The target was an outer membrane protein assembly factor BamE domain-containing protein from bacteria.

Target sequence: MKKLFLKRSARAVKLSSFLLISGLAATQLTGCFTVGQEFAGSRVPEIKIGQTTRQEITDIFGRPWRTGMEDGKTTWTYGIYKYSLFGADDTQDLLIRFDPQGVVRSYTFSSTRK

Starting minibinder sequence: SEMRELLKEIHKVMREFYELIQYVKKNGLYTLENLENMLILGEMKKELIFALIKAQNSEDYKKVRKKIKKFKKKVKKFRKVLEKQNQ

Here is the predicted structure of the unmutated complex.
Amino acid sequence: MKKLFLKRSARAVKLSSFLLISGLAATQLTGCFTVGQEFAGSRVPEIKIGQTTRQEITDIFGRPWRTGMEDGKTTWTYGIYKYSLFGADDTQDLLIRFDPQGVVRSYTFSSTRK
Amino acid sequence: SEMRELLKEIHKVMREFYELIQYVKKNGLYTLENLENMLILGEMKKELIFALIKAQNSEDYKKVRKKIKKFKKKVKKFRKVLEKQNQ
């Protein structure tokens, strides 16, 4: 019984290794992992530096994924990062810097989307 | 921000890894060694991204920088393996 199991286990281990590698490759090819929250990156050109307010940014993009401070001034980050382990990644992010009155002072937008 | 700077650095290495995957595909180099290296690098990619997203302080970012270095080294090693296989 154990010798028969060991012979089947040796072949099963080799076949299982092949199946595990094939299965992992298949799941990795079809499965992506996502970080962040989708946002309307196509609407970034609507931002008017020196004019657009925090409320208007919220109306366009919703709640920010992250908030922070830079030199004592508020920053908001929108980011959605869809990573494939073996395929092309699909990412975009938007960092918005506000002045003390809550108006957009500057922003940086990066996207892999065309 | 430090997160955005590190993310850009990570994305650069991930593009290099993606190019190596395309090289395997174009040259039909689906050896067991190459598939194993791709699986290892894929997992390192995932761990690196989650470590960066969870980072909250300078110590966390220091650990992320170490992971970036390890990932870079592995990608370079994989490149060398592929270059020798296609001779």

Every structure described here, and every gain, loss or lack of change, is a computational estimate rather than a measurement.

## Round 1: F71Y and K76E

The substitutions F71Y and K76E together ranked better than the starting design. Both lay in the binder's third helix, and neither position made lasting contact with the target before or after. One added a hydroxyl to an aromatic ring and the other reversed a charge, which might have affected the binder's own fold, but the contacts did not explain the gain. Both were carried forward.

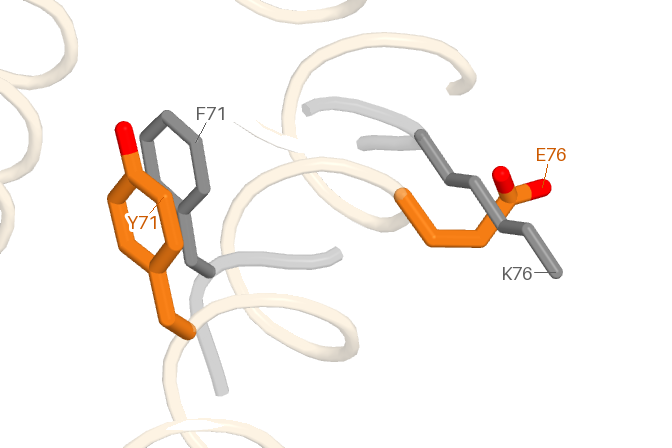
Close-up of F71Y and K76E, with old side chains gray and new ones orange; target residues, blue in these close-ups, are too distant to appear here. Each close-up shows one of several predicted models, with close polar atoms joined by dashes; the text follows the consensus of the predictions, so the two can differ.

## Round 2: Y18H and K46L

With Y18H and K46L, the binder underperformed the best design so far in silico and was set aside. In the first helix, histidine lay against the target's G87 and A88 as tyrosine had, though with a smaller ring. In the second helix, position 46 exchanged the target's F33 for L85, while the binder's I53 picked up F33. These modest rearrangements did not reveal which substitution was responsible.

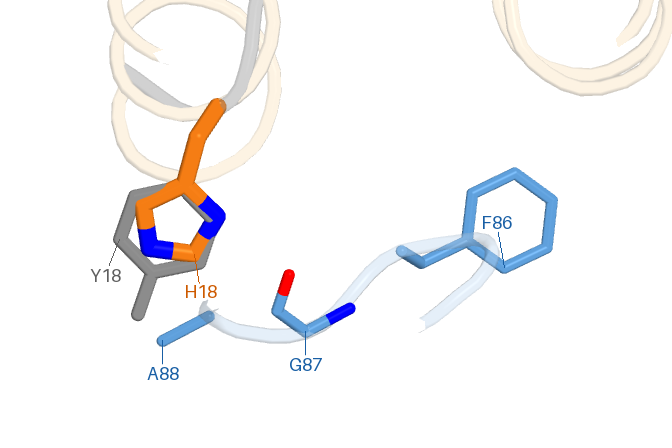
Y18H beside target F86, G87 and A88, with the old binder laid onto the new pose.

## Round 3: Y18H and M38I

Pairing Y18H with M38I left the ranking essentially unchanged, and neither was kept. The binder moved somewhat, and H18 only grazed the target's F86, G87 and A88. Meanwhile, isoleucine in the second helix settled against F86, where methionine had merely brushed that residue and the target's L24. Better hydrophobic packing at position 38 may have offset looser contact at position 18.

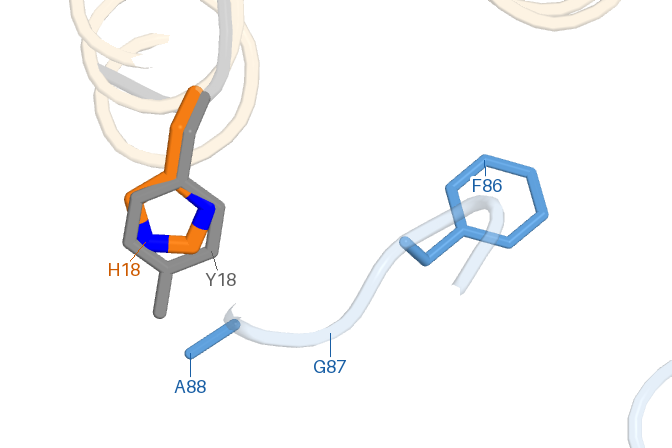
Y18H near target F86, G87 and A88, with the old binder superimposed on the new pose.

## Round 4: L39E and F50I

L39E and F50I, both in the second helix, were predicted to weaken binding and were discarded. The binder's L39 had lightly touched the target's F86, and its F50 had rested on the target's F33. Both contacts disappeared as the binder shifted. Glutamate is a poor partner for a nonpolar ring, and the shorter, branched isoleucine may have been unable to reach F33.

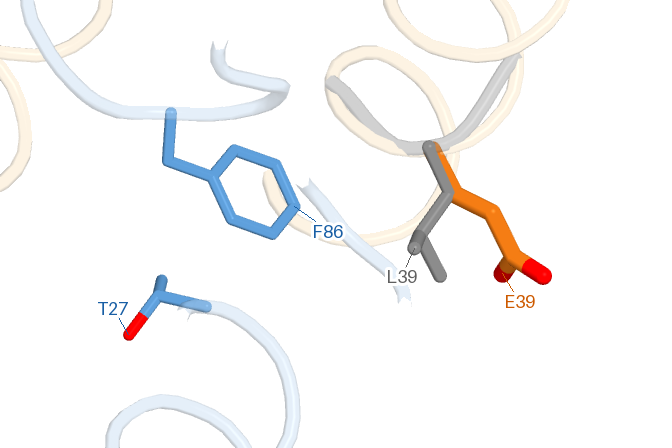
L39E shown with target T27 and F86.

## Round 5: I10S and K46L

The combination of I10S and K46L performed on a par with the best design so far and was not adopted. Position 10, in the first helix, stayed clear of the target, while leucine took over lysine's contact with the target's F33. In a shifted arrangement, the binder's L39 gained the target's F18, but its M3 lost W65 and R66 and its K45 lost Y83. Since K46L had now accompanied both a decline and a neutral result, lysine's charge did not appear essential there.

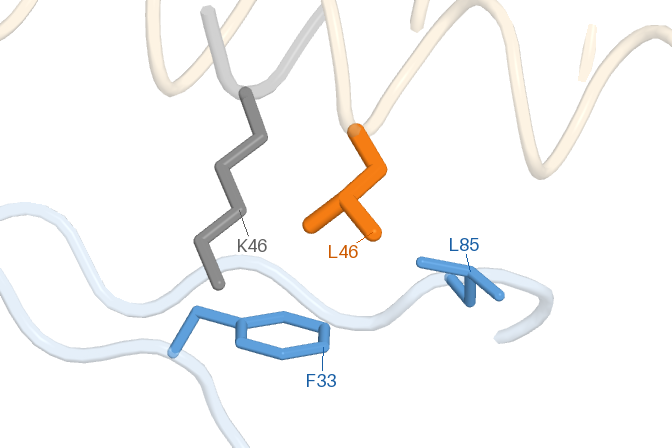
K46L shown with target F33 and L85.

## Round 6: Y18V and M38E

A variant carrying Y18V and M38E ranked worse and was dropped. It docked differently, with V18 against the target's L85 instead of G87 and A88, and E38 lacking even methionine's faint contacts with the target's L24 and F86. Losing a broad ring and bringing a charge toward a hydrophobic patch could each have disfavored the earlier arrangement.

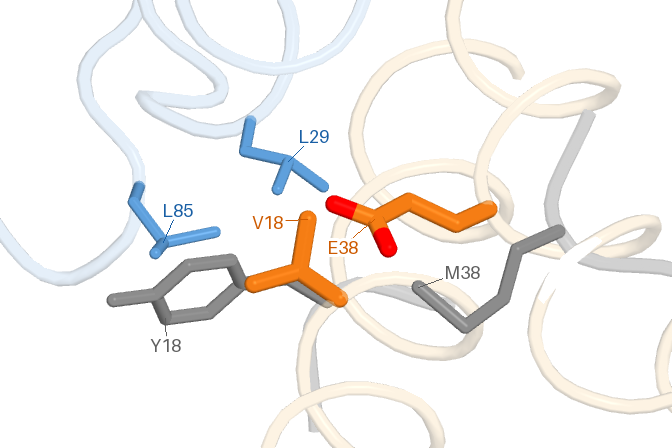
Y18V and M38E with target L29 and L85, the old binder overlaid on the new pose.

## Round 7: F17M and I21L

F17M and I21L, in the binder's first helix, had no appreciable effect on predicted binding and were not retained. Methionine gave up the marginal contacts that phenylalanine had made with the target's L85 and F86. Leucine continued to press against F86, suggesting that position 21 could accept another aliphatic side chain of the same size.

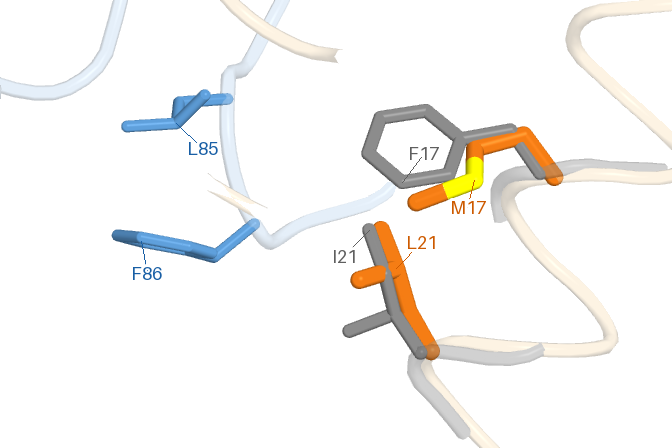
I21L and F17M near target L85 and F86, with the old binder laid onto the new pose.

## Round 8: L7V and G42M

Introducing L7V and G42M made the design rank far worse, and it was discarded. The binder's L7, in the first helix, had lain against the target's Y81, while G42, in the second, had skimmed L85 and F86. The variant could not be placed reliably on the target, so its contacts were unknown. Valine may have been too short for Y81, or methionine too bulky for the space beside glycine.

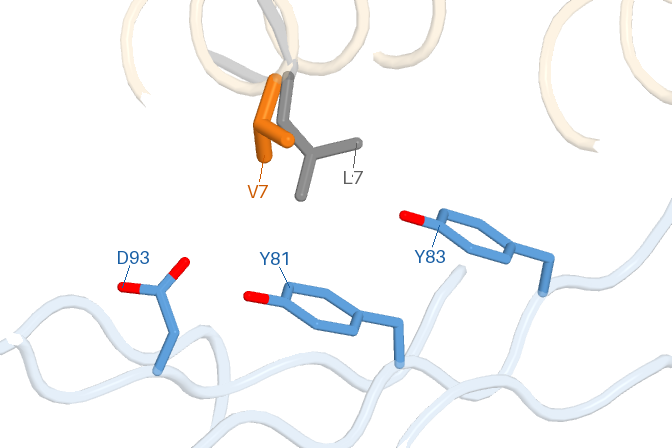
L7V with target Y81, Y83 and D93, the variant laid onto the earlier design's pose.

## Round 9: Y18G and I21S

Y18G together with I21S underperformed in silico, leaving the best design so far in place. The binder's Y18 had covered the target's G87 and A88, and its I21 had leaned on F86. Their replacements made only glancing contact with F86. Both removed nonpolar surface from this target loop, and glycine also tends to destabilize helices, either of which could have contributed.

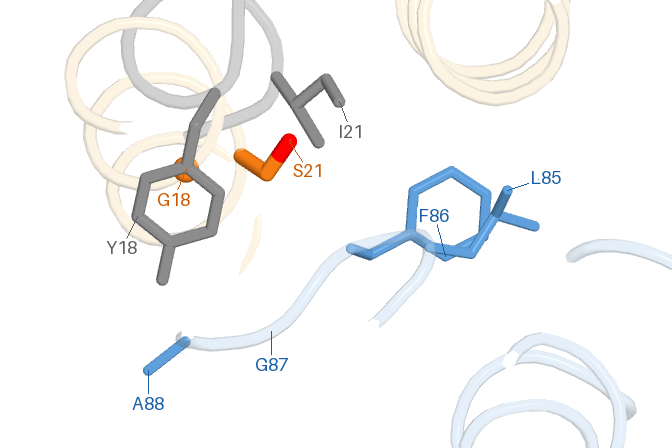
Y18G and I21S shown with target L85, F86, G87 and A88.

## Round 10: M14S and I49V

The ranking held roughly level with M14S and I49V, and the pair was not carried forward. In the first helix, position 14 traded packing against the target's Y83 for a hydrogen bond to D89. In the second, valine preserved isoleucine's contacts with the target's F33 and Y83, and the binder's F50 gained V35. The new interactions may have compensated for the smaller side chains.

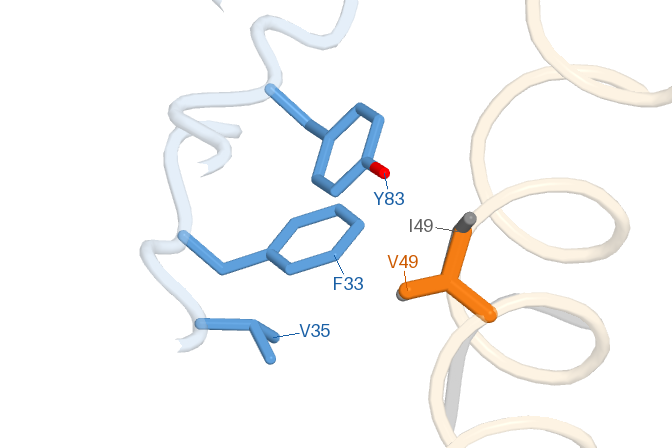
I49V shown with target F33, V35 and Y83.

## Round 11: M38I and E59D

M38I and E59D were predicted to strengthen binding, and both entered the best design so far. As in round 3, isoleucine turned a faint contact with the target's F86 into firm packing. In the loop after the second helix, D59 formed a salt bridge with the target's R66, where glutamate had found no stable partner. The binder shifted, its K45 moving from the target's Y83 to L85 and its I53 losing a backbone hydrogen bond to R66. The hydrophobic contact and the charge pair were both plausible contributors, but neither was tested alone.

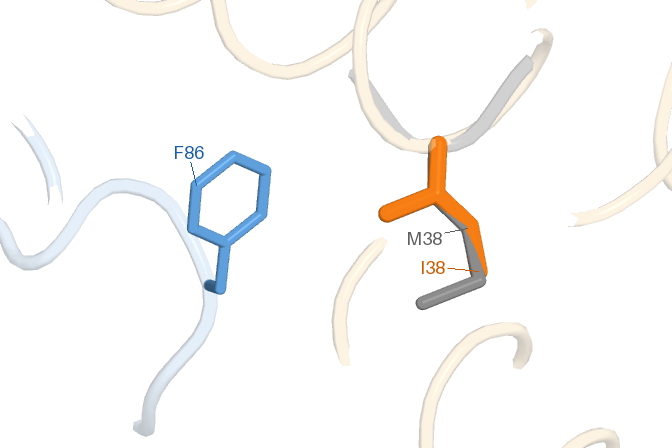
M38I beside target F86, with the old binder superimposed on the new pose.

## Round 12: Y18H and I38F

The design with Y18H and I38F ranked worse than the new best design so far and was set aside. H18 maintained the contacts with the target's G87 and A88, but F38 left F86 for the target's I21. Hydrophobicity alone therefore seemed insufficient at position 38, where a large ring may have fitted F86 less well. Y18H could also have contributed, as none of its variants had improved.

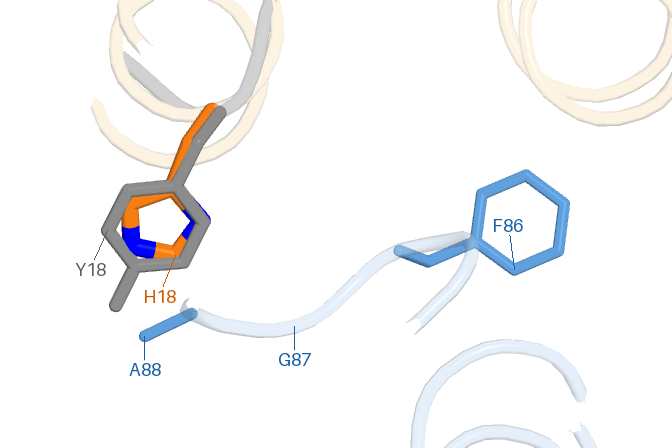
Y18H near target F86, G87 and A88, with the old binder overlaid on the new pose.

## Round 13: L39W and G42H

L39W and G42H were predicted to weaken binding greatly and were not kept. Both enlarged side chains found partners on the target: W39 met Q28 instead of brushing F86, and H42 pressed against S84 and L85. However, the binder's F17 lost F86 and its K45 lost L85. The added bulk may have crowded this loop out of its earlier fit, a reading consistent with the G42M variant.

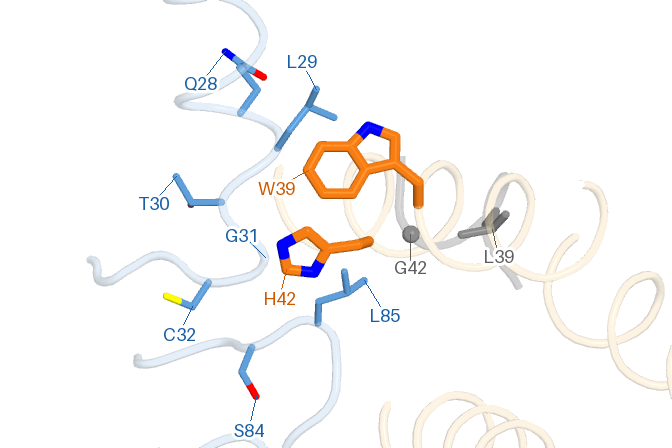
G42H and L39W with target Q28, L29, T30, G31, C32, S84 and L85.

## Round 14: I21V and L52Q

A large drop in ranking followed I21V and L52Q, and both were discarded. Shortening the binder's I21 left it scarcely in reach of the target's F86, much as serine had. In the second helix, glutamine replaced leucine's packing against the target's Y83 with a hydrogen bond to the same residue. That bond apparently could not make up for reduced nonpolar contact with these aromatic rings.

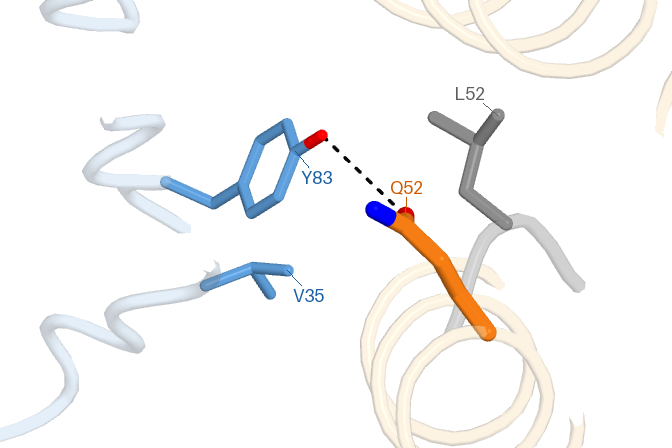
L52Q shown with target V35 and Y83.

## Round 15: H11L and F17I

With H11L and F17I, the binder underperformed severely in silico and was dropped. H11, in the first helix, had nestled among the target's Y81, Y83 and T91 and hydrogen-bonded to Y83, while the binder's F17 had rested on F86. No dependable arrangement emerged for the variant. Leucine cannot supply histidine's hydrogen bond, which made H11L a likely cause, although the loss of the ring at position 17 could also have mattered.

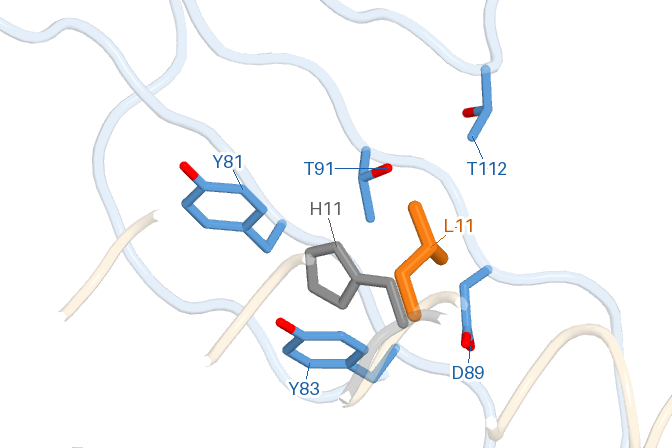
H11L with target Y81, Y83, D89, T91 and T112, the variant laid onto the earlier design's pose.

## Round 16: H11W and Q56M

H11W combined with Q56M also ranked far worse and was not adopted. The binder took up a different position, with W11 against the target's L29, C32, F33, Y83, S84 and L85, but without the hydrogen bond to Y83. Late in the second helix, methionine replaced glutamine's hydrogen bond to the target's W65 with nonpolar contacts to V35 and W65. Broad hydrophobic contact seemed a poor exchange for polar interactions that may have oriented the binder.

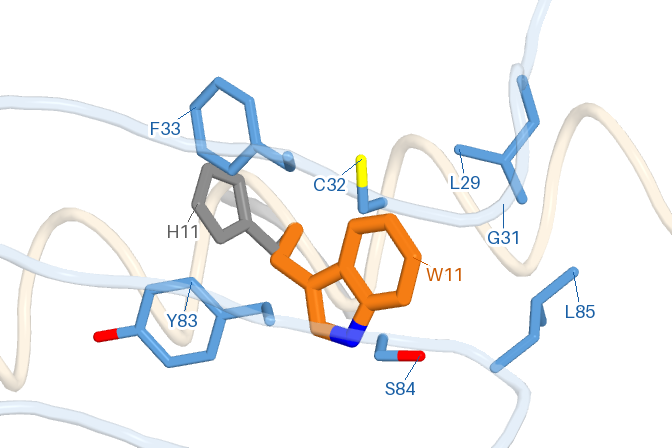
H11W with target L29, G31, C32, F33, Y83, S84 and L85, the old binder laid onto the new pose.

## Round 17: L7A and E43A

L7A and E43A were predicted to weaken binding substantially, so neither was retained. Alanine at position 7 no longer reached the target's Y81, and position 43, in the second helix, lost a slight contact with the target's L24. The binder's F17 also parted from F86. Taken with round 8, this suggested that position 7 needed leucine's length, though both tests included a second substitution.

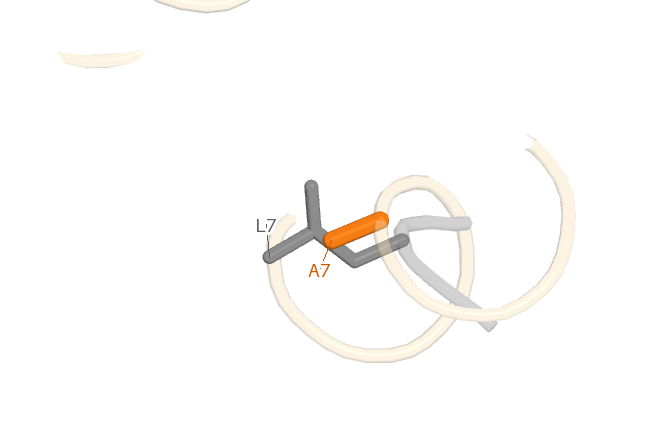
L7A, with the old binder overlaid on the new pose and no target residue near enough to draw.

## Round 18: F50M and K67H

The variant with F50M and K67H outperformed the best design so far in silico, and both substitutions were kept. Methionine preserved the contact with the target's F33 that isoleucine had lost in round 4, suggesting that reach mattered more than aromaticity. Position 67, in the third helix, remained away from the target. With the same contacts before and after, the source of the gain was unclear.

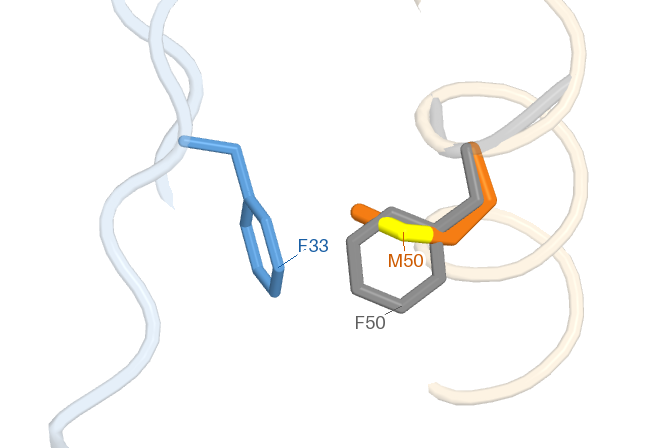
F50M beside target F33, with the old binder superimposed on the new pose.

## The final design and the target's preferences

The design from round 18 was the best overall. It carried M38I, F50M, E59D, K67H, F71Y and K76E, ranked far better than the starting design and had a confidently predicted interface.

Final sequence: SEMRELLKEIHKVMREFYELIQYVKKNGLYTLENLENILILGEMKKELIMALIKAQNSDDYKKVRKHIKKYKKKVEKFRKVLEKQNQ

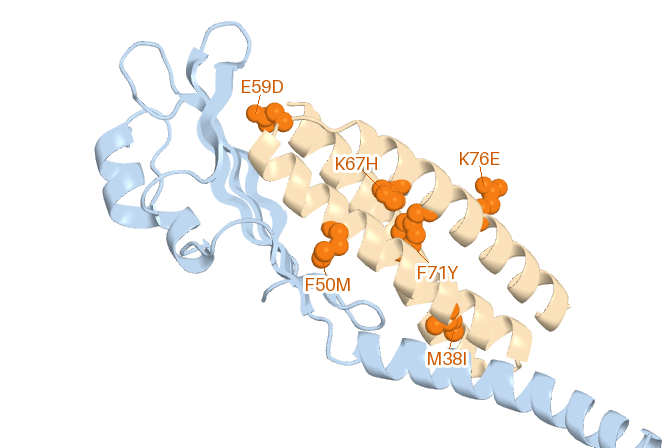
The whole final complex, with the target pale blue, the binder pale orange and side chains that differ from the start as orange spheres.

The predictions favored nonpolar side chains fitted to the target's aromatic residues, although paired substitutions left each individual preference an inference. On the binder, this meant leucine at position 7 against Y81 and at 52 against Y83, isoleucine or leucine at 21 and isoleucine at 38 against F86, and methionine or phenylalanine at 50 against F33. The binder's F17 and Y18 covered the target loop from F86 to A88, while position 49 accepted isoleucine or valine against F33 and Y83.

The favored polar contacts were hydrogen bonds from the binder's H11 and Q56 to the target's Y83 and W65, respectively, and a salt bridge from its D59 to R66. Salt bridges from the binder's R4 and K45 to the target's D93 and D89 were also present, but those positions were never varied.

The predictions argued against shortening binder positions 7 or 21, replacing H11, making 52 polar, placing glutamate or large rings at 38 or 39, and filling the space left by G42. Overall, they favored side chains sized to the target's surface, and additional contacts were of little use when they displaced the existing fit.